Side chain choices in a minibinder for ribonuclease P protein

The surface covered by this binder lies on the ribonuclease P protein component of Maridesulfovibrio salexigens. It combines an aromatic patch, formed by a helix and neighboring strands, with a border rich in lysine and arginine. All structures and effects on binding described here came from computational prediction, not from laboratory tests.

Target sequence: MSRLSWKKEHKLLRKPEFDLCYEQGKKLFTKSFILFVLCHGSGPSGVRLGLTVSRKKGPAVVRNRIKRVLRSYFRINQEIFQVRADIIIVPKRALDGKTITYALAEKELLPMVGKINKLSCGGE

Starting binder, 65 residues: MTLEEIIREFIQAVREADDFLEALKYGYGPEESGEPYSPEFIAKMAVYMYGDALKDFREALEALQ

Computed backbone of the complex, before any changes:
Amino acid sequence: MSRLSWKKEHKLLRKPEFDLCYEQGKKLFTKSFILFVLCHGSGPSGVRLGLTVSRKKGPAVVRNRIKRVLRSYFRINQEIFQVRADIIIVPKRALDGKTITYALAEKELLPMVGKINKLSCGGE
Amino acid sequence: MTLEEIIREFIQAVREADDFLEALKYGYGPEESGEPYSPEFIAKMAVYMYGDALKDFREALEALQ
């Protein structure tokens, strides 16, 4: 039995789920990003990523680059998350979408993995 | 801790709220799905984000005194 694409099972796609994550999620902040984290429980395969990228970040090619970098980080690092959670990432105004790299995302997001794993919902 | 640090943290929190609200206002929803956030939802989130910033600011100032 073939698995569904990890992209689908790791994407936060539905507006009501986004709304709930914004309203009830833990807010975390990095230099370039705002994260909303709604934890549902423990487990290594349950992180879903949602992205909200302002049209003011630039044309679609720039916005798609931001999304691609962030999706790559979460795809590569799914297994280091110890929680089942919805995570929305919102790039801050200061992020230069033309120059974002995987290294920038890794530098800023790796400390957040530690904080996310410590949320009480997944404390096992 | 210091008054200067408290003010700086407050300014940062306001800027973070501004960035979030801009993303809601000019975003396209989940993965650019096309349905914009309603003005009512944006206002609700503004009260939430700026309210949290003000609460933290007041608590930090009270701890100084």
């Amino acid at each position: 039995m073939s698995r569904l694409s990890w992209k689908k099972e790791h994407k936060l796609l539905r507006k009501p789920e986004f709304d709930l994550c914004y309203e009830q999620g833990k807010k975390l902040f990095t230099k370039s990003f705002i994260l909303f984290v709604l934890c549902h429980g423990s487990g290594p395969s349950g992180v879903r990523l949602g992205l909200t990228v302002s049209r003011k970040k630039g044309p679609a090619v720039v916005r798609n680059r931001i999304k691609r970098v962030l999706r790559s980080y979460f795809r590569i690092n799914q297994e280091i998350f110890q929680v089942r959670a919805d995570i929305i990432i919102v790039p801050k105004r200061a992020l230069d979408g033309k120059t974002i790299t995987y290294a920038l995302a890794e530098k800023e997001l790796l400390p957040m993995v530690g904080k996310i794993n410590k949320l009480s919902c997944g404390g096992e | 801790m210091t008054l200067e640090e408290i003010i700086r943290e407050f300014i940062q929190a306001v800027r973070e709220a501004d960035d979030f609200l801009e993303a809601l206002k000019y975003g396209y929803g989940p993965e650019e799905s096309g349905e914009p956030y309603s003005p009512e939802f944006i206002a609700k989130m503004a009260v939430y984000m700026y309210g949290d910033a003000l609460k933290d600011f007041r608590e930090a100032l009270e701890a100084l005194q």

The binder's first helix ran past target Phe29, Lys92, Arg93 and Arg55. The following loop reached target Lys15, Phe18 and Arg71, and the second helix lay against target Tyr22, Glu23 and Lys27. Each candidate carried one or more swaps in the reference, meaning the best binder design so far.

The first candidate, E16D, shortened binder Glu16, which lay against target Phe29 and Lys92 and formed a salt bridge with the lysine. The swap was predicted to be strongly affinity-enhancing and entered the reference. Asp16 kept the bridge and the Phe29 contact, so the shorter acid perhaps held the same partners with less flexibility to lose.

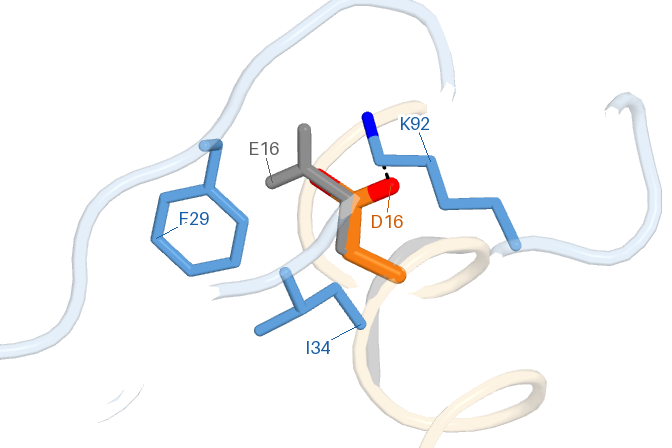
E16D beside target Phe29, Ile34 and Lys92, with the old side chain gray, the new one orange and target residues blue. Each close-up shows one of several predicted models, with close polar atoms joined by dashes; the text counts only contacts that most of the models share.

In A23D+Y26F+G27P, binder Ala23 and Gly27 had only grazed the region around target Ser54, while Tyr26 touched target Lys56 and hydrogen-bonded through its backbone to target Arg55. With these swaps, modelled binding appeared greatly diminished, and they were dropped. Asp23 bonded to target Ser54, but the Arg55 hydrogen bonds and several first-helix contacts vanished. Proline may have distorted the backbone, though its effect was not isolated.

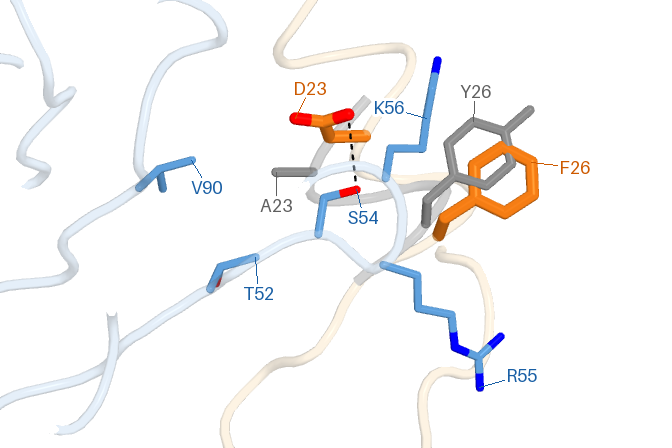
Y26F and A23D near target Ser54, Arg55 and Lys56.

M45I altered binder Met45, which rested on target Tyr22. Versus the reference, this variant was predicted to be much the weaker binder and was set aside. It could not be placed reliably on the target. A side chain that branches next to the backbone may fit poorly where flexible methionine reached the ring.

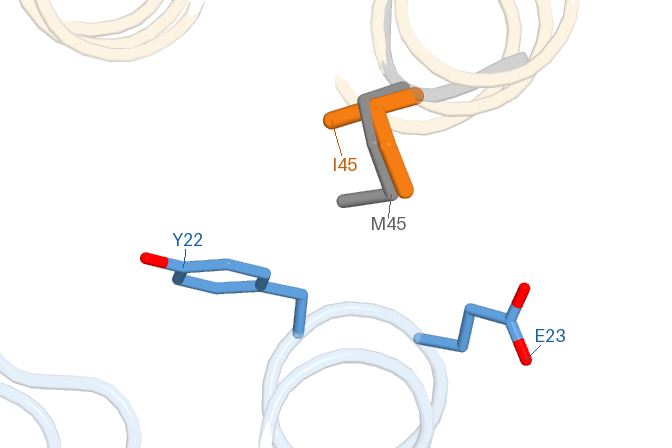
M45I near target Tyr22 and Glu23.

Y48M replaced binder Tyr48, which leaned on target Lys27 and hydrogen-bonded to it. The variant was expected to associate more readily than the reference and took its place. Met48 only brushed target Tyr22, Glu23, Lys27 and Phe36, so the contacts did not explain the gain.

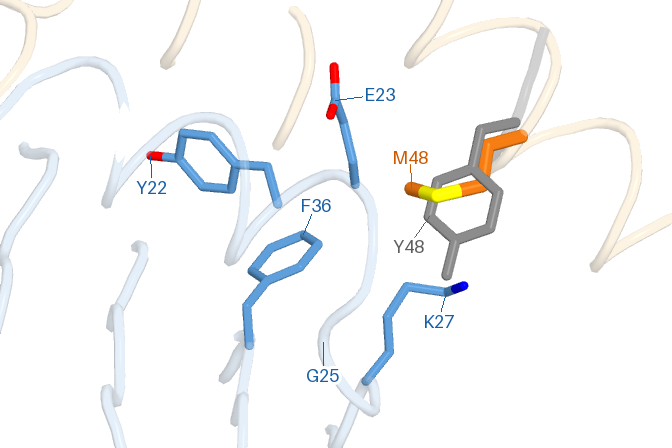
Y48M among target Tyr22, Glu23, Lys27 and Phe36.

E22N+G29A+P30V changed binder Glu22, which touched target Lys56 and paired with Arg93; binder Gly29, which had no lasting partner; and binder Pro30, which sat on target Lys15 and Phe18. In the prediction, the set seemed to hurt binding badly and was discarded. No dependable bound arrangement emerged. Glycine and proline often shape turns, so the loop may have been disturbed.

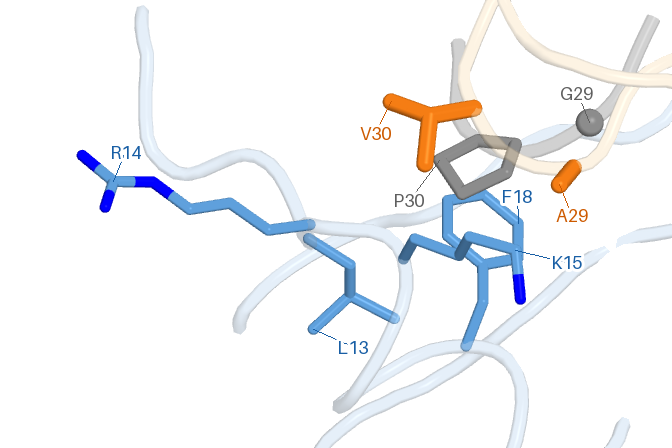
P30V and G29A near target Leu13, Lys15 and Phe18.

M1Q+M48R+D52E involved binder Met1, with no regular target contact, the lightly engaged Met48, and Asp52, which paired with target Lys27. Placed in the reference, these swaps left computed binding about where it was and were not retained. Gln1 stayed free, Glu52 kept the salt bridge, and Arg48 bonded to the backbone of target Tyr22 and Gly25. Repulsion between that arginine and target Lys27 may have offset the new bonds.

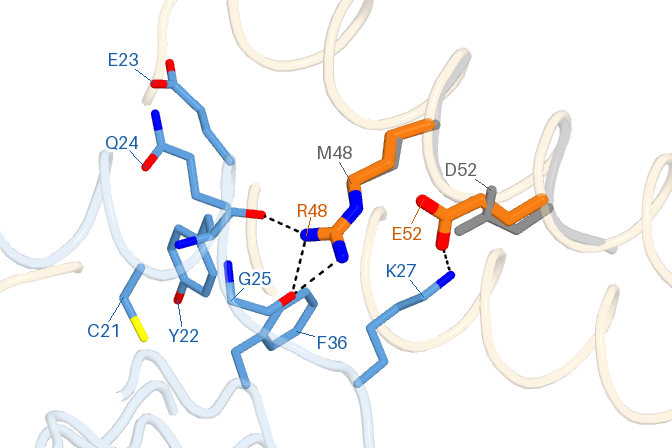
M48R and D52E near target Tyr22, Gly25 and Lys27.

Before E31I+P36D+M45N, binder Glu31 paired with target Arg71, binder Pro36 skimmed target Lys15, and binder Met45 contacted target Tyr22 and Glu23. The combination was predicted to be sharply affinity-reducing, and the reference stood. Ile31 and Asp36 found no stable partners, and Asn45 scarcely reached target Tyr22. Losing both a charge pair and nonpolar packing was a plausible cause.

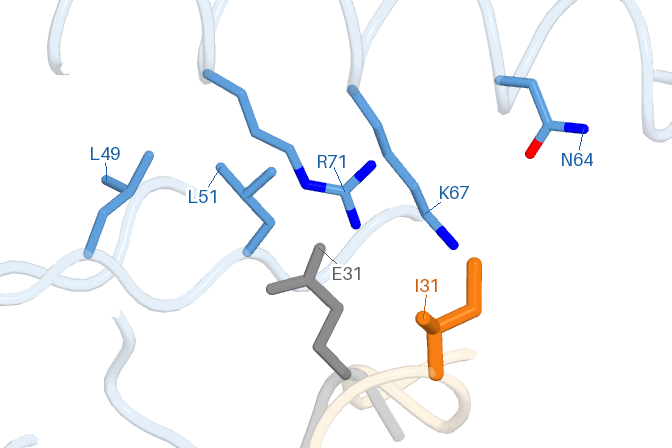
E31I near target Leu51, Lys67 and Arg71.

D19Y replaced binder Asp19, which lay against target Lys92 and held Arg93 by a salt bridge and a hydrogen bond to its backbone. In its presence, predicted binding appeared much diminished, so aspartate stayed. Tyr19 touched target Ser54, Lys92 and Arg93, but both polar links disappeared and the binder shifted. The acid probably helped fix the helix in position.

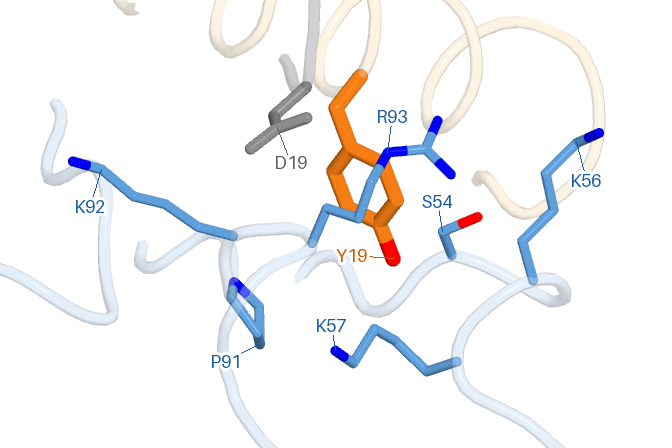
D19Y near target Ser54, Lys92 and Arg93.

E31L changed only binder Glu31, the partner of target Arg71. Compared with the reference, it was modelled as a far weaker binder and was rejected. Leu31 made no persistent contact, suggesting that this position depended on charge to engage the target.

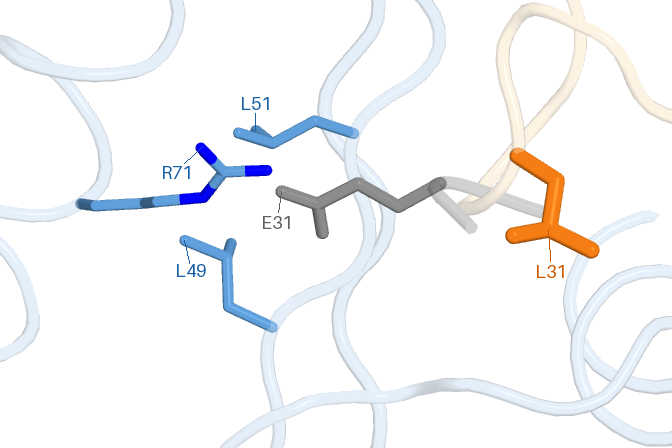
E31L near target Leu49, Leu51 and Arg71.

G27E+F41N+D52W altered binder Gly27, close to target Val53 through Arg55; binder Phe41, which covered target Asp19, Tyr22 and Glu23; and binder Asp52, paired with target Lys27. The variant was expected to associate far less readily and was dropped. Its placement was too uncertain for contacts to be read. Crowding at the glycine site, loss of the ring or loss of the charge pair could each have contributed.

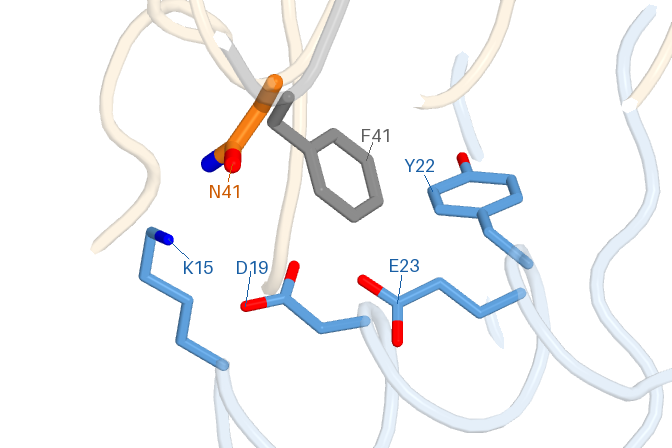
F41N near target Asp19, Tyr22 and Glu23.

P30A+M48S+D52H changed binder Pro30, seated on target Lys15 and Phe18, along with binder Met48 and Asp52, which respectively brushed and paired with target Lys27. The set seemed to hurt modelled binding and was not kept. Ala30 lost the proline's contacts, Ser48 hydrogen-bonded to target Lys27, and His52 traded the salt bridge for contact with target Phe29. New contacts elsewhere apparently did not make up for the losses.

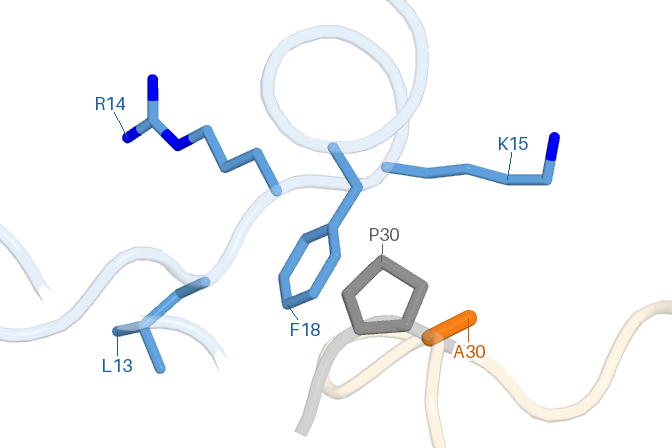
P30A near target Leu13, Lys15 and Phe18.

P30R changed that same proline, on target Lys15 and Phe18, by itself. Placed in the reference, it shifted predicted binding very unfavorably, so proline remained. No trustworthy complex resulted. A long positive side chain probably suited neither the turn nor nearby target Arg14 and Lys15.

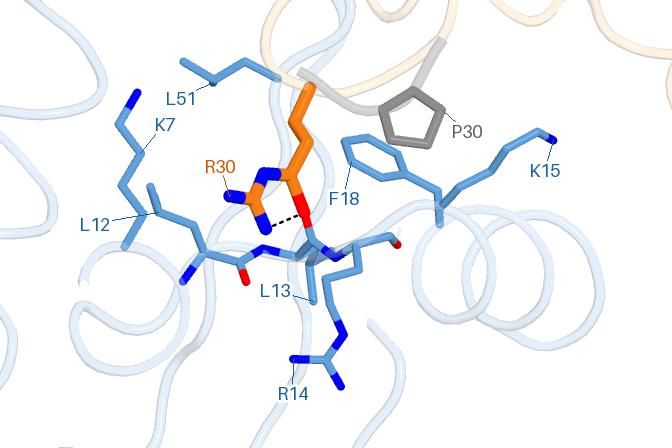
P30R near target Arg14, Lys15 and Phe18.

E22D shortened binder Glu22, which touched target Lys56 and bridged to Arg93. It was predicted to be roughly affinity-neutral, and the reference was unchanged. Asp22 formed its salt bridge with target Lys56 instead, plausibly an even exchange.

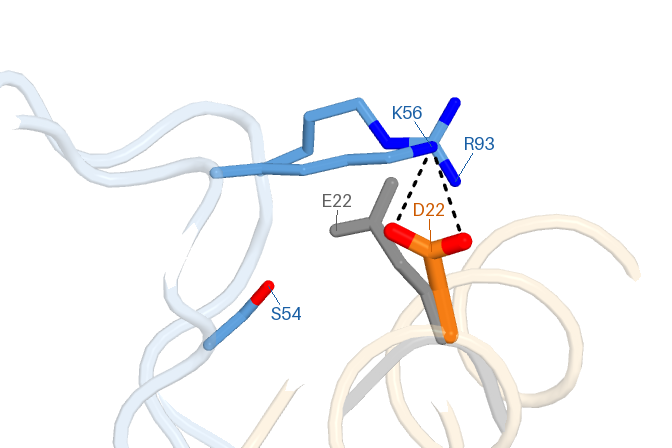
E22D near target Ser54, Lys56 and Arg93.

In F20Y+L24I+D52A, binder Phe20 had nestled against target Tyr22, Phe36 and Val90, binder Leu24 had touched target Tyr22, and binder Asp52 had paired with target Lys27. With these swaps, computed binding appeared diminished, and none was carried forward. Tyr20 and Ile24 kept the same partners, while Ala52 had none. The missing salt bridge may have mattered, as may a hydroxyl in a nonpolar patch.

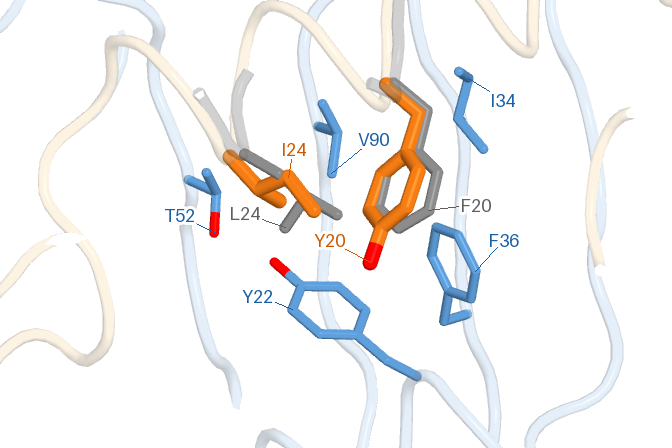
F20Y and L24I near target Tyr22, Phe36 and Val90.

E22Y put a ring in place of binder Glu22, beside target Lys56 and Arg93. Versus the reference, it was predicted to be about as good a binder and was not adopted. The new tyrosine lay against both residues without a salt bridge, and the binder loop gained contacts with target Leu13 and Arg63. Charge therefore seemed dispensable here.

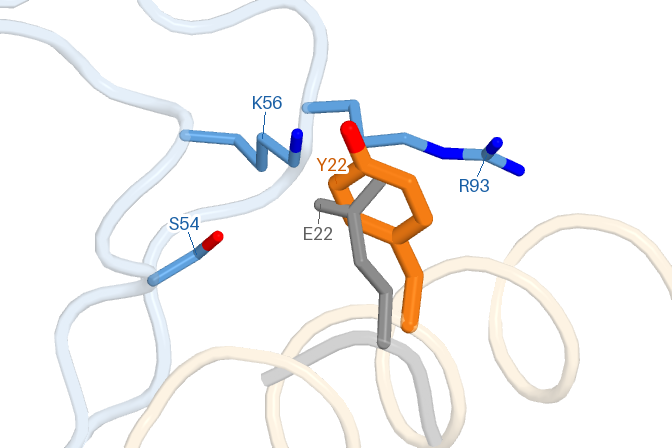
E22Y near target Ser54, Lys56 and Arg93.

D16V replaced binder Asp16, which touched target Phe29 and paired with Lys92. The variant was expected to associate much less readily, so aspartate was retained. Val16 contacted target Phe29 and Ile34, but nonpolar packing apparently could not replace the salt bridge.

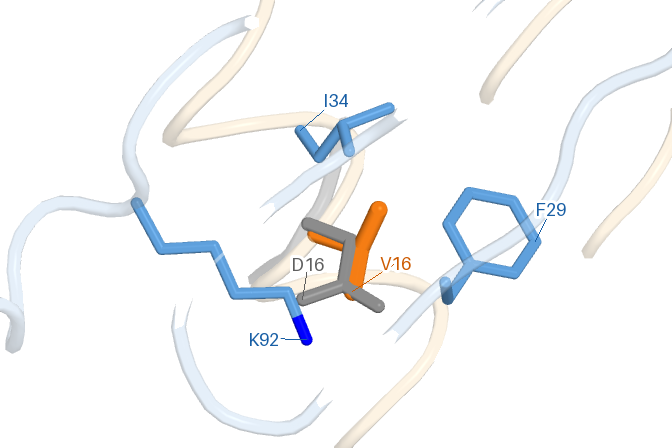
D16V near target Phe29, Ile34 and Lys92.

F20L+Y26F+Y37W changed binder Phe20, on target Tyr22, Phe36 and Val90; binder Tyr26, alongside target Arg55 and Lys56; and binder Tyr37, on target Lys15 and Tyr22. In the prediction, the set seemed to help binding, and it became the reference. Leu20 gave up target Val90, and Phe26 preserved the backbone hydrogen bonds. Trp37 kept the tyrosine's partners, added target Phe18 and Thr52, and hydrogen-bonded to target Asp19. Broader coverage of the aromatic patch may explain the gain, although no swap was tested alone.

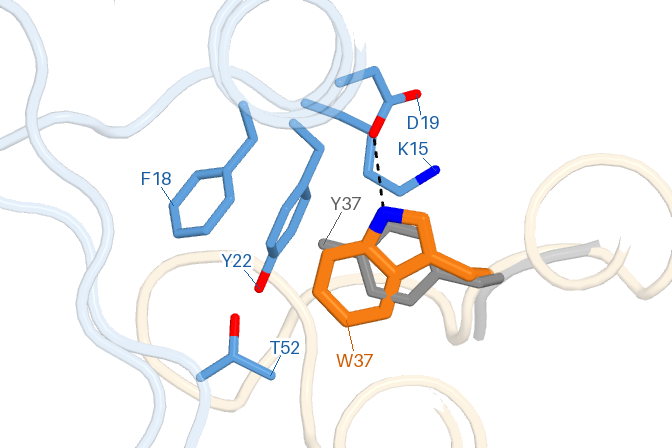
Y37W among target Lys15, Phe18, Asp19, Tyr22 and Thr52.

The best design overall carried E16D+F20L+Y26F+Y37W+Y48M. It had a confidently modelled interface and ranked far above the start in predicted binding.

Final sequence: MTLEEIIREFIQAVRDADDLLEALKFGYGPEESGEPWSPEFIAKMAVMMYGDALKDFREALEALQ

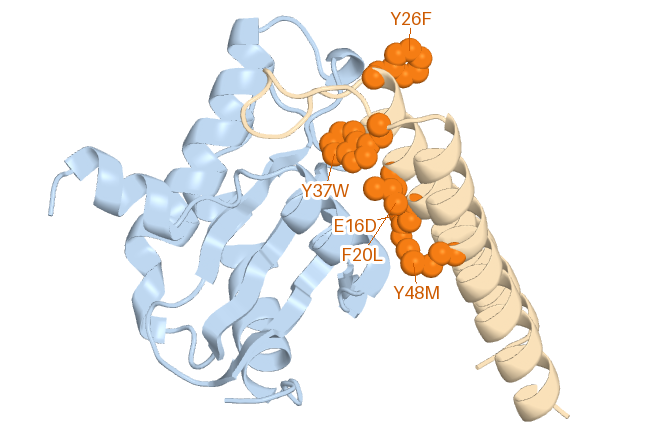
The final complex, with the target pale blue, the binder pale orange and side chains that differ from the start as orange spheres.

For this target, the predictions favored acids facing the basic border: binder Asp16 at target Lys92, binder Asp19 at target Arg93, and binder Glu31 at target Arg71. Aspartate outranked glutamate at position 16. An acid at binder position 52, facing target Lys27, also looked useful, though it was changed only in combinations. Binder position 22 accepted either acid or tyrosine.

Around the aromatic patch, they favored binder Pro30, Met45 and Met48, with Leu20, Phe26 and Trp37 supported as a group. Keeping binder Gly27, Phe41 and the backbone bonds to target Arg55 seemed prudent on less direct evidence. The changes to avoid, by these predictions, were nonpolar or aromatic replacements for the acids at 16, 19 and 31, a branched side chain such as isoleucine at 45, and a positive charge in place of the loop proline at 30.